Target, a SnoaL-like domain-containing protein: MATAIEDYYATVDSGRLAEATAMLADDVEFAMVLPNGINLGRGRAAMLDYLAGRPPVDRRHRVLRVAADGDTMFAYGEVTEQGGRVTTGHFVGAMHVGADGLIDRYQVSFSADFALVPDRPTRSSPR

Starting design, an 88-residue minibinder: MAARRRLTTAELLERLEEKYSPEQQKEQLDYVEYLMKAVLENIDGRITRRELVRLVMEQIAKDPNSPAPPPTEEDVDALLLMMAANAI

The predicted pose of the binder on its target:
Amino acid sequence: MATAIEDYYATVDSGRLAEATAMLADDVEFAMVLPNGINLGRGRAAMLDYLAGRPPVDRRHRVLRVAADGDTMFAYGEVTEQGGRVTTGHFVGAMHVGADGLIDRYQVSFSADFALVPDRPTRSSPR
Amino acid sequence: MAARRRLTTAELLERLEEKYSPEQQKEQLDYVEYLMKAVLENIDGRITRRELVRLVMEQIAKDPNSPAPPPTEEDVDALLLMMAANAI
């Protein structure tokens, strides 16, 4: 069973942006913590504009670790480009799900210069 | 005391923006993307950005049609990061 944060990244990475943003509350609040600055935003439409405005590099989120605790979930993984061929860095995402079952707060950070967990190309066995 | 340190992603991007106009950045990025695609055709599997930068620099060194002056390693690094750093 996939977490909402895993489903969100899979949907975004497939290019189904309207479907991905439908997982968000209309008044979602979000923060993109990037090396060149923090992009704060509010609203499903603002997130859609953000996602649609990304460079056309076939960016994907390869989730390596995931955790959930009640209405809050977290993912750590690689950010790749060029169909998974180039690892550009690592992300940490965090999401809160409101009472209506929609994601209402979202934060993601990216680092091109640090990896918390060694790269493991695997459909790893649970521990 | 001249201790070497790695530039942060933010420092690399700032230096790129100071060195090149947006039009020049696009021209350099188009060239780097062309070389990147050639590099990726000749390898299997995944590579890191740092290895990609190294391989692109090898292609620049061989390319009789490179820009004058050719992009430096720092330029290539920053250009590839520019795509990644603007959106997740």
């Amino acid at each position: 069973m996939a977490t909402a944060i895993e489903d969100y990244y899979a949907t975004v990475d497939s290019g189904r942006l309207a479907e991905a943003t439908a997982m968000l509350a209309d008044d979602v609040e979000f923060a993109m913590v990037l090396p060149n600055g923090i992009n704060l935003g509010r609203g499903r439409a603002a997130m859609l504009d953000y996602l649609a405005g990304r460079p056309p590099v076939d960016r994907r989120h390869r989730v390596l670790r995931v955790a959930a605790d009640g209405d809050t979930m977290f993912a750590y993984g690689e950010v790749t480009e060029q169909g998974g061929r180039v690892t550009t860095g690592h992300f940490v995402g965090a999401m809160h799900v409101g009472a209506d079952g929609l994601i209402d707060r979202y934060q993601v950070s990216f680092s091109a210069d640090f990896a918390l967990v060694p790269d493991r190309p695997t459909r790893s066995s649970p521990r | 005391m001249a201790a070497r340190r790695r530039l942060t992603t933010a420092e690399l991007l700032e230096r790129l923006e100071e060195k090149y106009s947006p039009e020049q950045q696009k021209e350099q990025l188009d060239y780097v993307e062309y070389l990147m695609k050639a590099v990726l055709e000749n390898i299997d599997g995944r590579i890191t950005r740092r290895e990609l930068v190294r391989l692109v620099m090898e292609q620049i060194a061989k390319d009789p049609n490179s820009p004058a002056p050719p992009p430096t390693e720092e330029d290539v690094d920053a250009l590839l990061l520019m795509m990644a750093a603007n959106a997740i």

The site has two main parts. Binder residues 43–49 run along target strand R85–T87, near target R62. The binder's C-terminal end sits among target L34, Y50, R59, V108 and F110.

All structures and outcomes here come from computation, not experiment. Each round modifies the parent, the best design so far, and replacements carry forward only where stated.

## Round 1: I47E/T48Q

Binder loop residue I47 pairs its backbone with target R85 and T87, while T48 grazes target V86 and T87. What I47E/T48Q does is sharply reduce predicted binding. No reliable pose emerges. The backbone pairing may be disturbed, but neither replacement can be singled out.

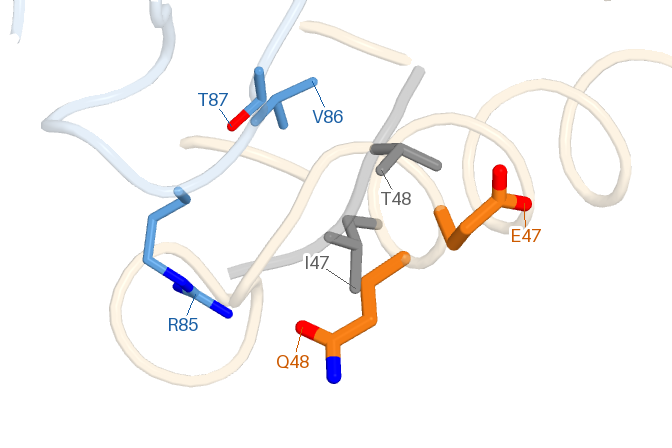
I47E/T48Q overlaid on the parent's pose near target R85, V86 and T87, with old side chains gray, new ones orange and target residues blue. The close-ups each come from a single predicted structure, whose polar contacts are dashed; the text goes by what most predictions agree on, which may be fewer bonds.

## Round 2: A87L

Near the binder's C-terminus, A87 rests against target Y50 and R54, with a backbone hydrogen bond to R59. Versus the parent, A87L is predicted to be a far weaker binder. Its placement is uncertain; branched leucine may fit this space poorly.

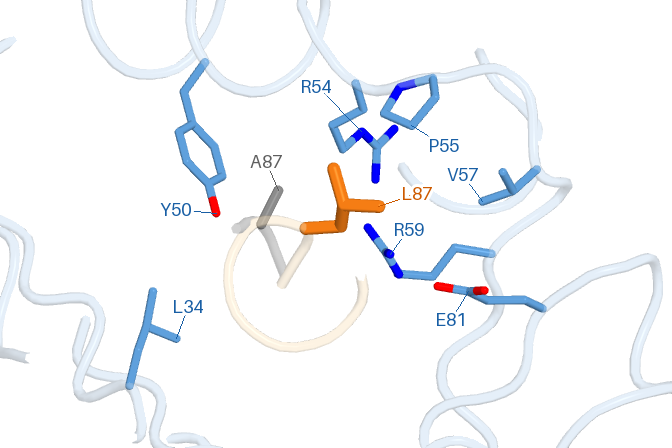
A87L among target Y50, R54 and R59.

## Round 3: T72D

Binder loop residue T72 has no persistent target contact. With T72D, modelled binding weakens. The complex cannot be placed confidently, and the contacts offer no explanation.

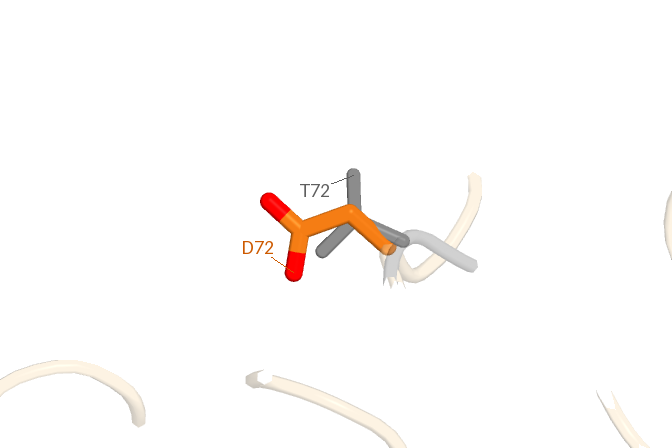
T72D, with no target residue near enough to draw.

## Round 4: R46E/A87M

Binder loop residue R46 forms a salt bridge with target E78 but lies against positively charged R62. Binder A87 touches target Y50 and R54. I read R46E/A87M as a predicted gain, and it becomes the parent.

E46 forms a salt bridge with target R62, and M87 adds contact with target G53. Turning repulsion into attraction plausibly helps, though this round cannot separate the replacements.

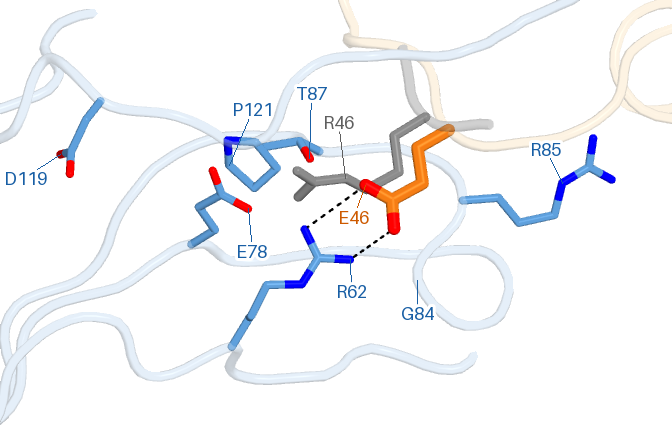
R46E beside target R62, E78 and R85.

## Round 5: E46Q/R54D

Binder E46 pairs with target R62; the binder's own R54, in helix 3, has no lasting target contact. The computed effect of E46Q/R54D is to reduce binding. Q46 hydrogen-bonds to target R120, and D54 stays unengaged. Losing the salt bridge is a likely cost.

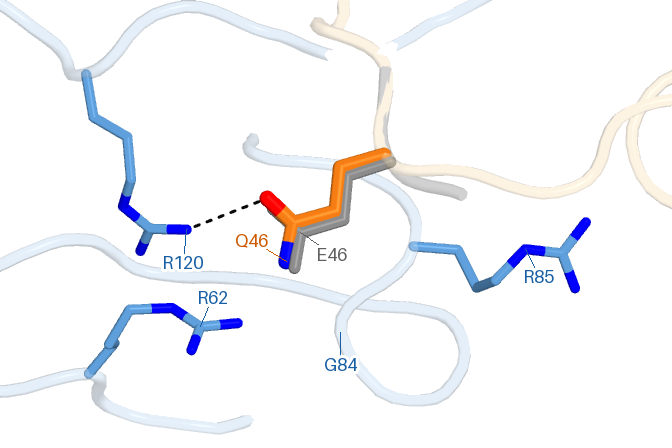
E46Q near target R62, R85 and R120.

## Round 6: L40E/E46Q

L40, in binder helix 2, lies against target Q82, R85 and V86, while E46 bridges to target R62. Against the parent, L40E/E46Q is expected to bind more weakly. E40 only brushes target Q82 and R85, and Q46 hydrogen-bonds to target G84 and R120. These bonds apparently cannot repay the lost packing and charge pairing.

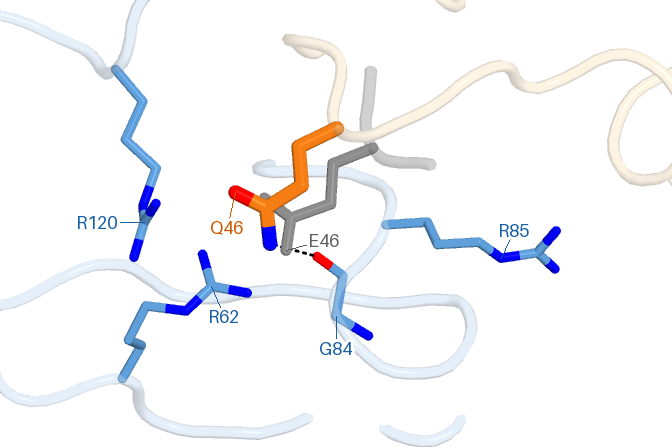
E46Q with target R62, G84 and R120.

## Round 7: E46R/I88V

Binder E46 pairs with target R62, and terminal I88 nestles against target L34, R59 and F110. With E46R/I88V, predicted binding falls steeply. R46 again faces the like charge of target R62, and V88 holds no steady contact. Both repulsion and valine's shorter reach may contribute.

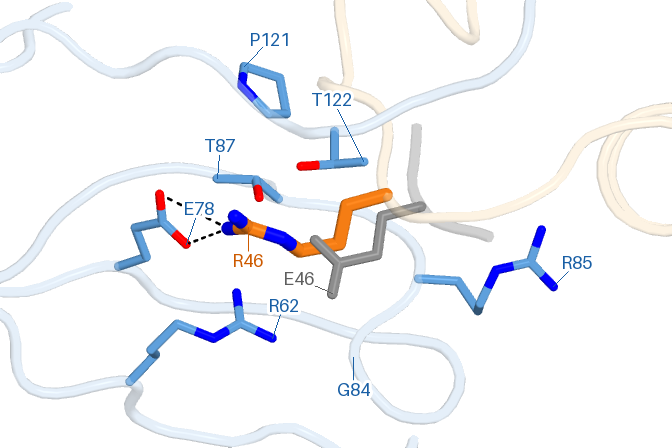
E46R beside target R62, E78 and R85.

## Round 8: I43Y

Binder loop residue I43 hydrogen-bonds to target R85 through its backbone. As I see it, I43Y is a non-event for modelled binding and is not kept. Y43 makes the same bond, which presumably depends little on the side chain.

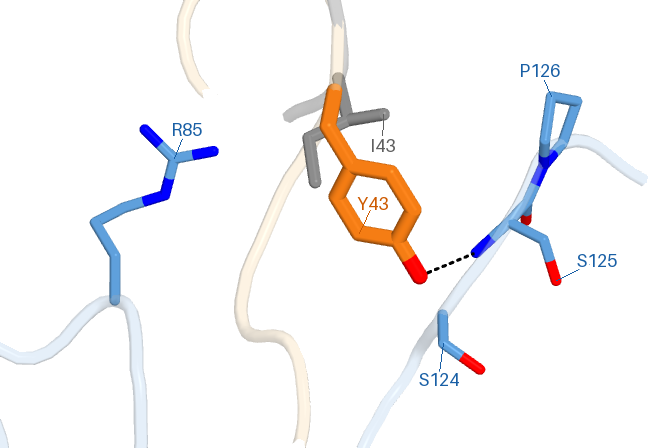
I43Y near target R85, S125 and P126.

## Round 9: E51F/A84Y

E51, in binder helix 3, lacks a stable target contact; A84, in helix 4, sits against target T88. What E51F/A84Y does is greatly reduce expected binding. No dependable pose results. Tyrosine may be too large for alanine's place, although F51 could also be responsible.

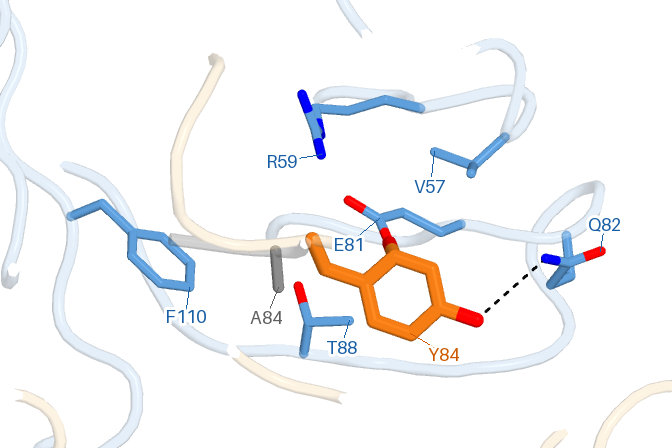
A84Y among target R59, T88 and F110.

## Round 10: M36N

M36, in binder helix 2, only skims target Q82. Versus the parent, M36N is predicted to bind far more weakly. Its pose is unresolved. So slight a contact does not explain this; asparagine's poor fit to helices might.

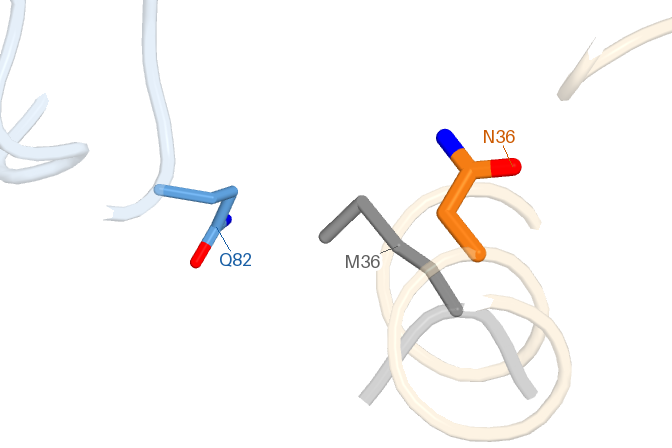
M36N beside target Q82.

## Round 11: I43Y/I47F

Both binder isoleucines make backbone hydrogen bonds, I43 to target R85 and I47 to target R85 and T87. With I43Y/I47F, computed binding improves, and both replacements enter the parent.

The backbone bonds persist, while Y43 now lies against target S125 and P126, and F47 against target R85 and S124. The broad rings probably help hold the target's C-terminal tail beside its strand. Since I43Y alone changes little, F47 appears necessary for the gain, either alone or together with Y43.

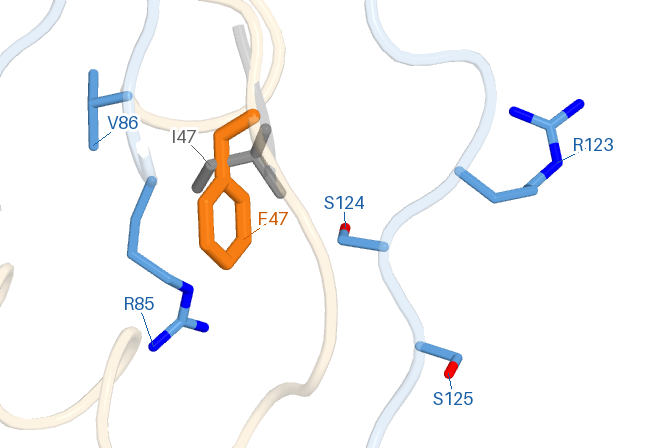
I47F with target R85, V86 and S124.

## Round 12: I88Q

Binder I88 contacts target L34, R59 and F110, with a backbone hydrogen bond to Y50. I read I88Q as roughly neutral for predicted binding, so I88 stays. Q88 keeps these contacts and adds target V79. Reach may matter more here than a strictly nonpolar side chain.

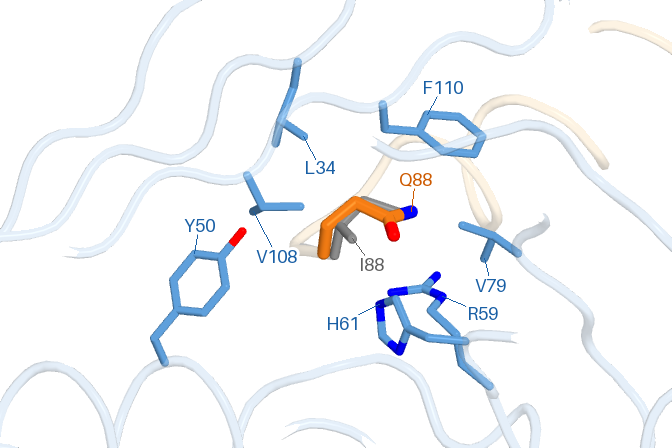
I88Q among target L34, Y50, V79 and F110.

## Round 13: L40Q/D44W

Binder L40 leans on target Q82 and R85. Loop residue D44 pairs backbones with target S125 and forms a salt bridge with R127. The modelled effect of L40Q/D44W is a large drop in binding. No trustworthy pose remains. Added polarity at 40, or bulk and lost charge at 44, could be the cause.

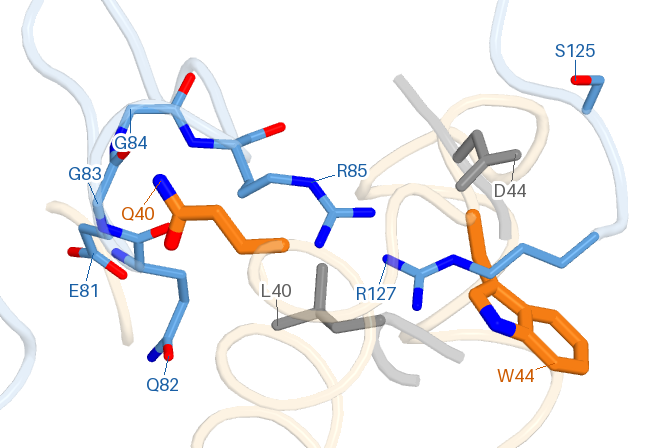
L40Q/D44W overlaid on the parent's pose near target Q82, R85, S125 and R127.

## Round 14: T9R/E46M

T9, in binder helix 1, touches target P35 and hydrogen-bonds to D113; binder E46 pairs with target R62. Compared with the parent, T9R/E46M is expected to be a much weaker binder. Its placement is unreliable. Methionine cannot form the salt bridge, and arginine may not fit threonine's compact site.

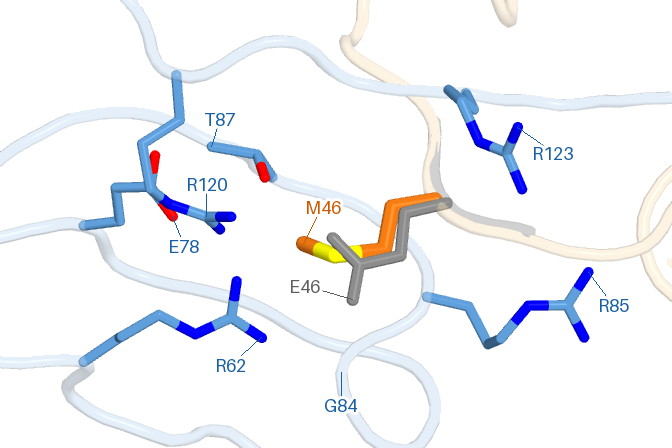
E46M near target R62, R85 and R120.

## Round 15: M87A

Binder M87 lies across target Y50, G53 and R54. With M87A, predicted binding improves, and the restored alanine joins the parent.

A87 keeps contact with target R54 and the backbone bond to R59. Binder I88 gains target H61 and V108, and binder A84 gains target F110. A small residue probably lets the terminus settle better. This also suggests that R46E drives the gain in round 4, though the background differs.

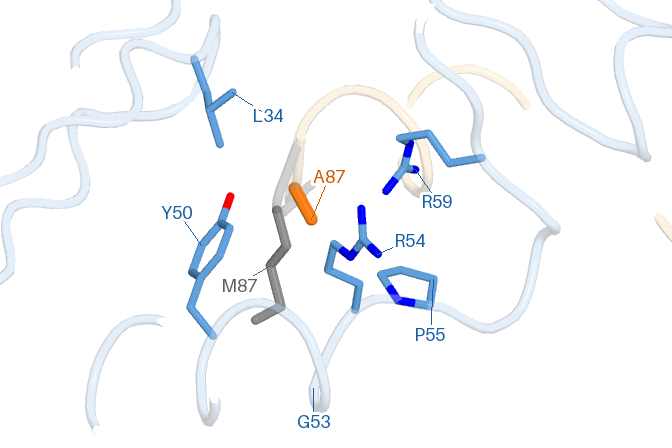
M87A beside target Y50, G53 and R54.

## Round 16: Y43I/G45Y

Binder Y43 covers target S125 and P126, and both it and G45 make backbone bonds to target R85. I see Y43I/G45Y as a heavy loss for computed binding. Y45 reaches target R123, but I43 lacks the tyrosine's packing, and binder D44 releases target S125 and R127. A ring in glycine's place may displace the tail.

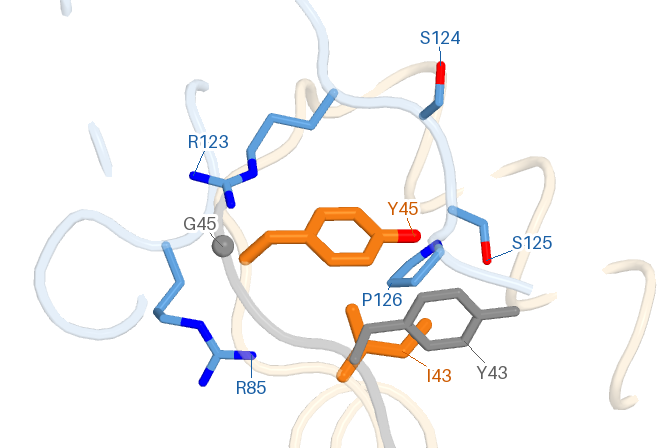
Y43I/G45Y with target R85, R123, S125 and P126.

## Round 17: D44S

Binder D44 pairs backbones with target S125 and touches R127. In the model, D44S leaves binding about as it was, and D44 stays. S44 retains both contacts and adds hydrogen bonds to target S125. The negative charge seems dispensable when a small polar residue preserves the pairing.

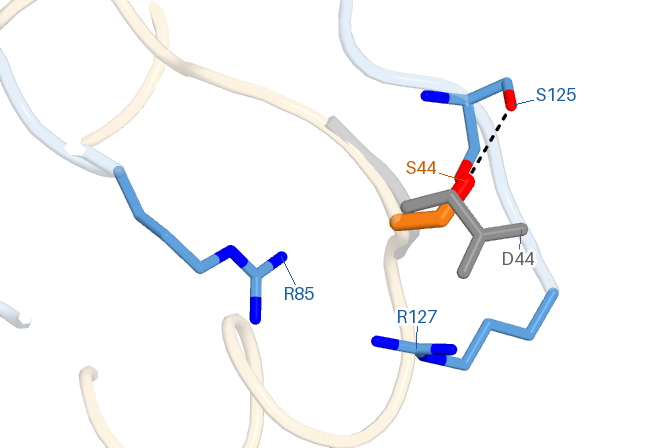
D44S near target R85, S125 and R127.

## Round 18: G45Y/E46Y

Binder G45 hydrogen-bonds to target R85, and E46 now bridges to both target R62 and R120. Versus the parent, G45Y/E46Y is predicted to be a far weaker binder. Y45 contacts target T122–S125, and Y46 target G84, R85 and R123. The salt bridges vanish, as does binder D44's hold on the tail. The added aromatic surface appears to be a poor exchange for them.

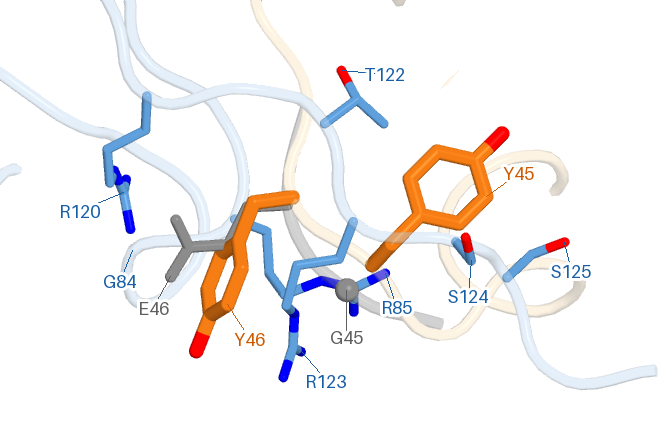
G45Y/E46Y among target R85, R120 and T122–S125.

## Round 19: Y43R/R49K

Binder Y43 rests on target S125 and P126. R49, in helix 3, pairs backbones with target T87 and hydrogen-bonds to the backbone of A112. With Y43R/R49K, modelled binding weakens greatly.

R43 keeps the tail contacts and adds hydrogen bonds, while K49 loses the bond to target A112. That loss may matter, as may extra positive charge near target R85 and R127.

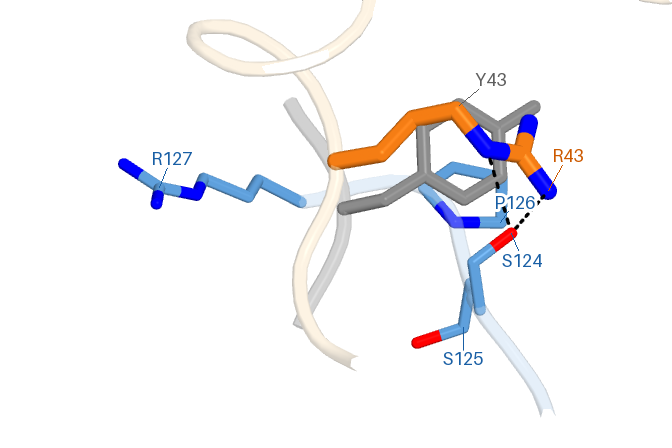
Y43R beside target S124, S125, P126 and R127.

## Resulting design

The best design carries I43Y/R46E/I47F and is predicted to bind far better than the start.

Final sequence: MAARRRLTTAELLERLEEKYSPEQQKEQLDYVEYLMKAVLENYDGEFTRRELVRLVMEQIAKDPNSPAPPPTEEDVDALLLMMAANAI

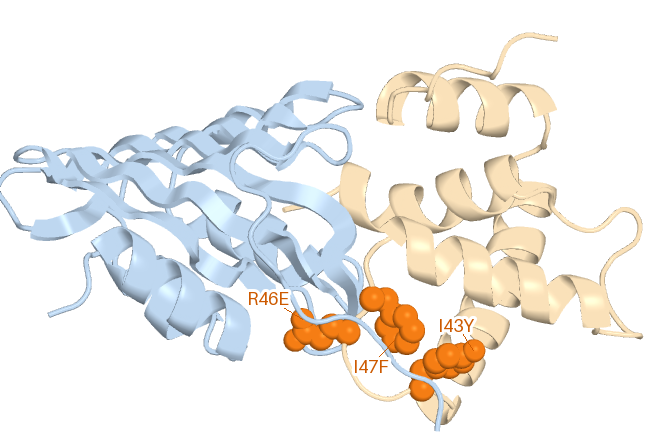
The final complex, with the target pale blue, the binder pale orange and the side chains of I43Y/R46E/I47F as orange spheres.

## What this target wants

The predictions favor a binder loop that hydrogen-bonds through its backbone to both target strand R85–T87 and the target's tail. Glutamate at binder 46 complements target R62 and R120, and aromatic rings at 43 and 47 together add packing. Position 44 accepts aspartate or serine. Keeping binder T9, L40, G45 and R49 looks prudent, though each is tested only in paired replacements.

At the binder's C-terminus, the predictions favor alanine at 87, probably a small residue at 84, and isoleucine or glutamine at 88 to reach target L34 and F110.

They argue against losing the negative charge at binder 46, adding bulk at 45, 84 or 87, and making 40 polar. M36N and T72D are also disfavored, so a position with little target contact is not necessarily free to change.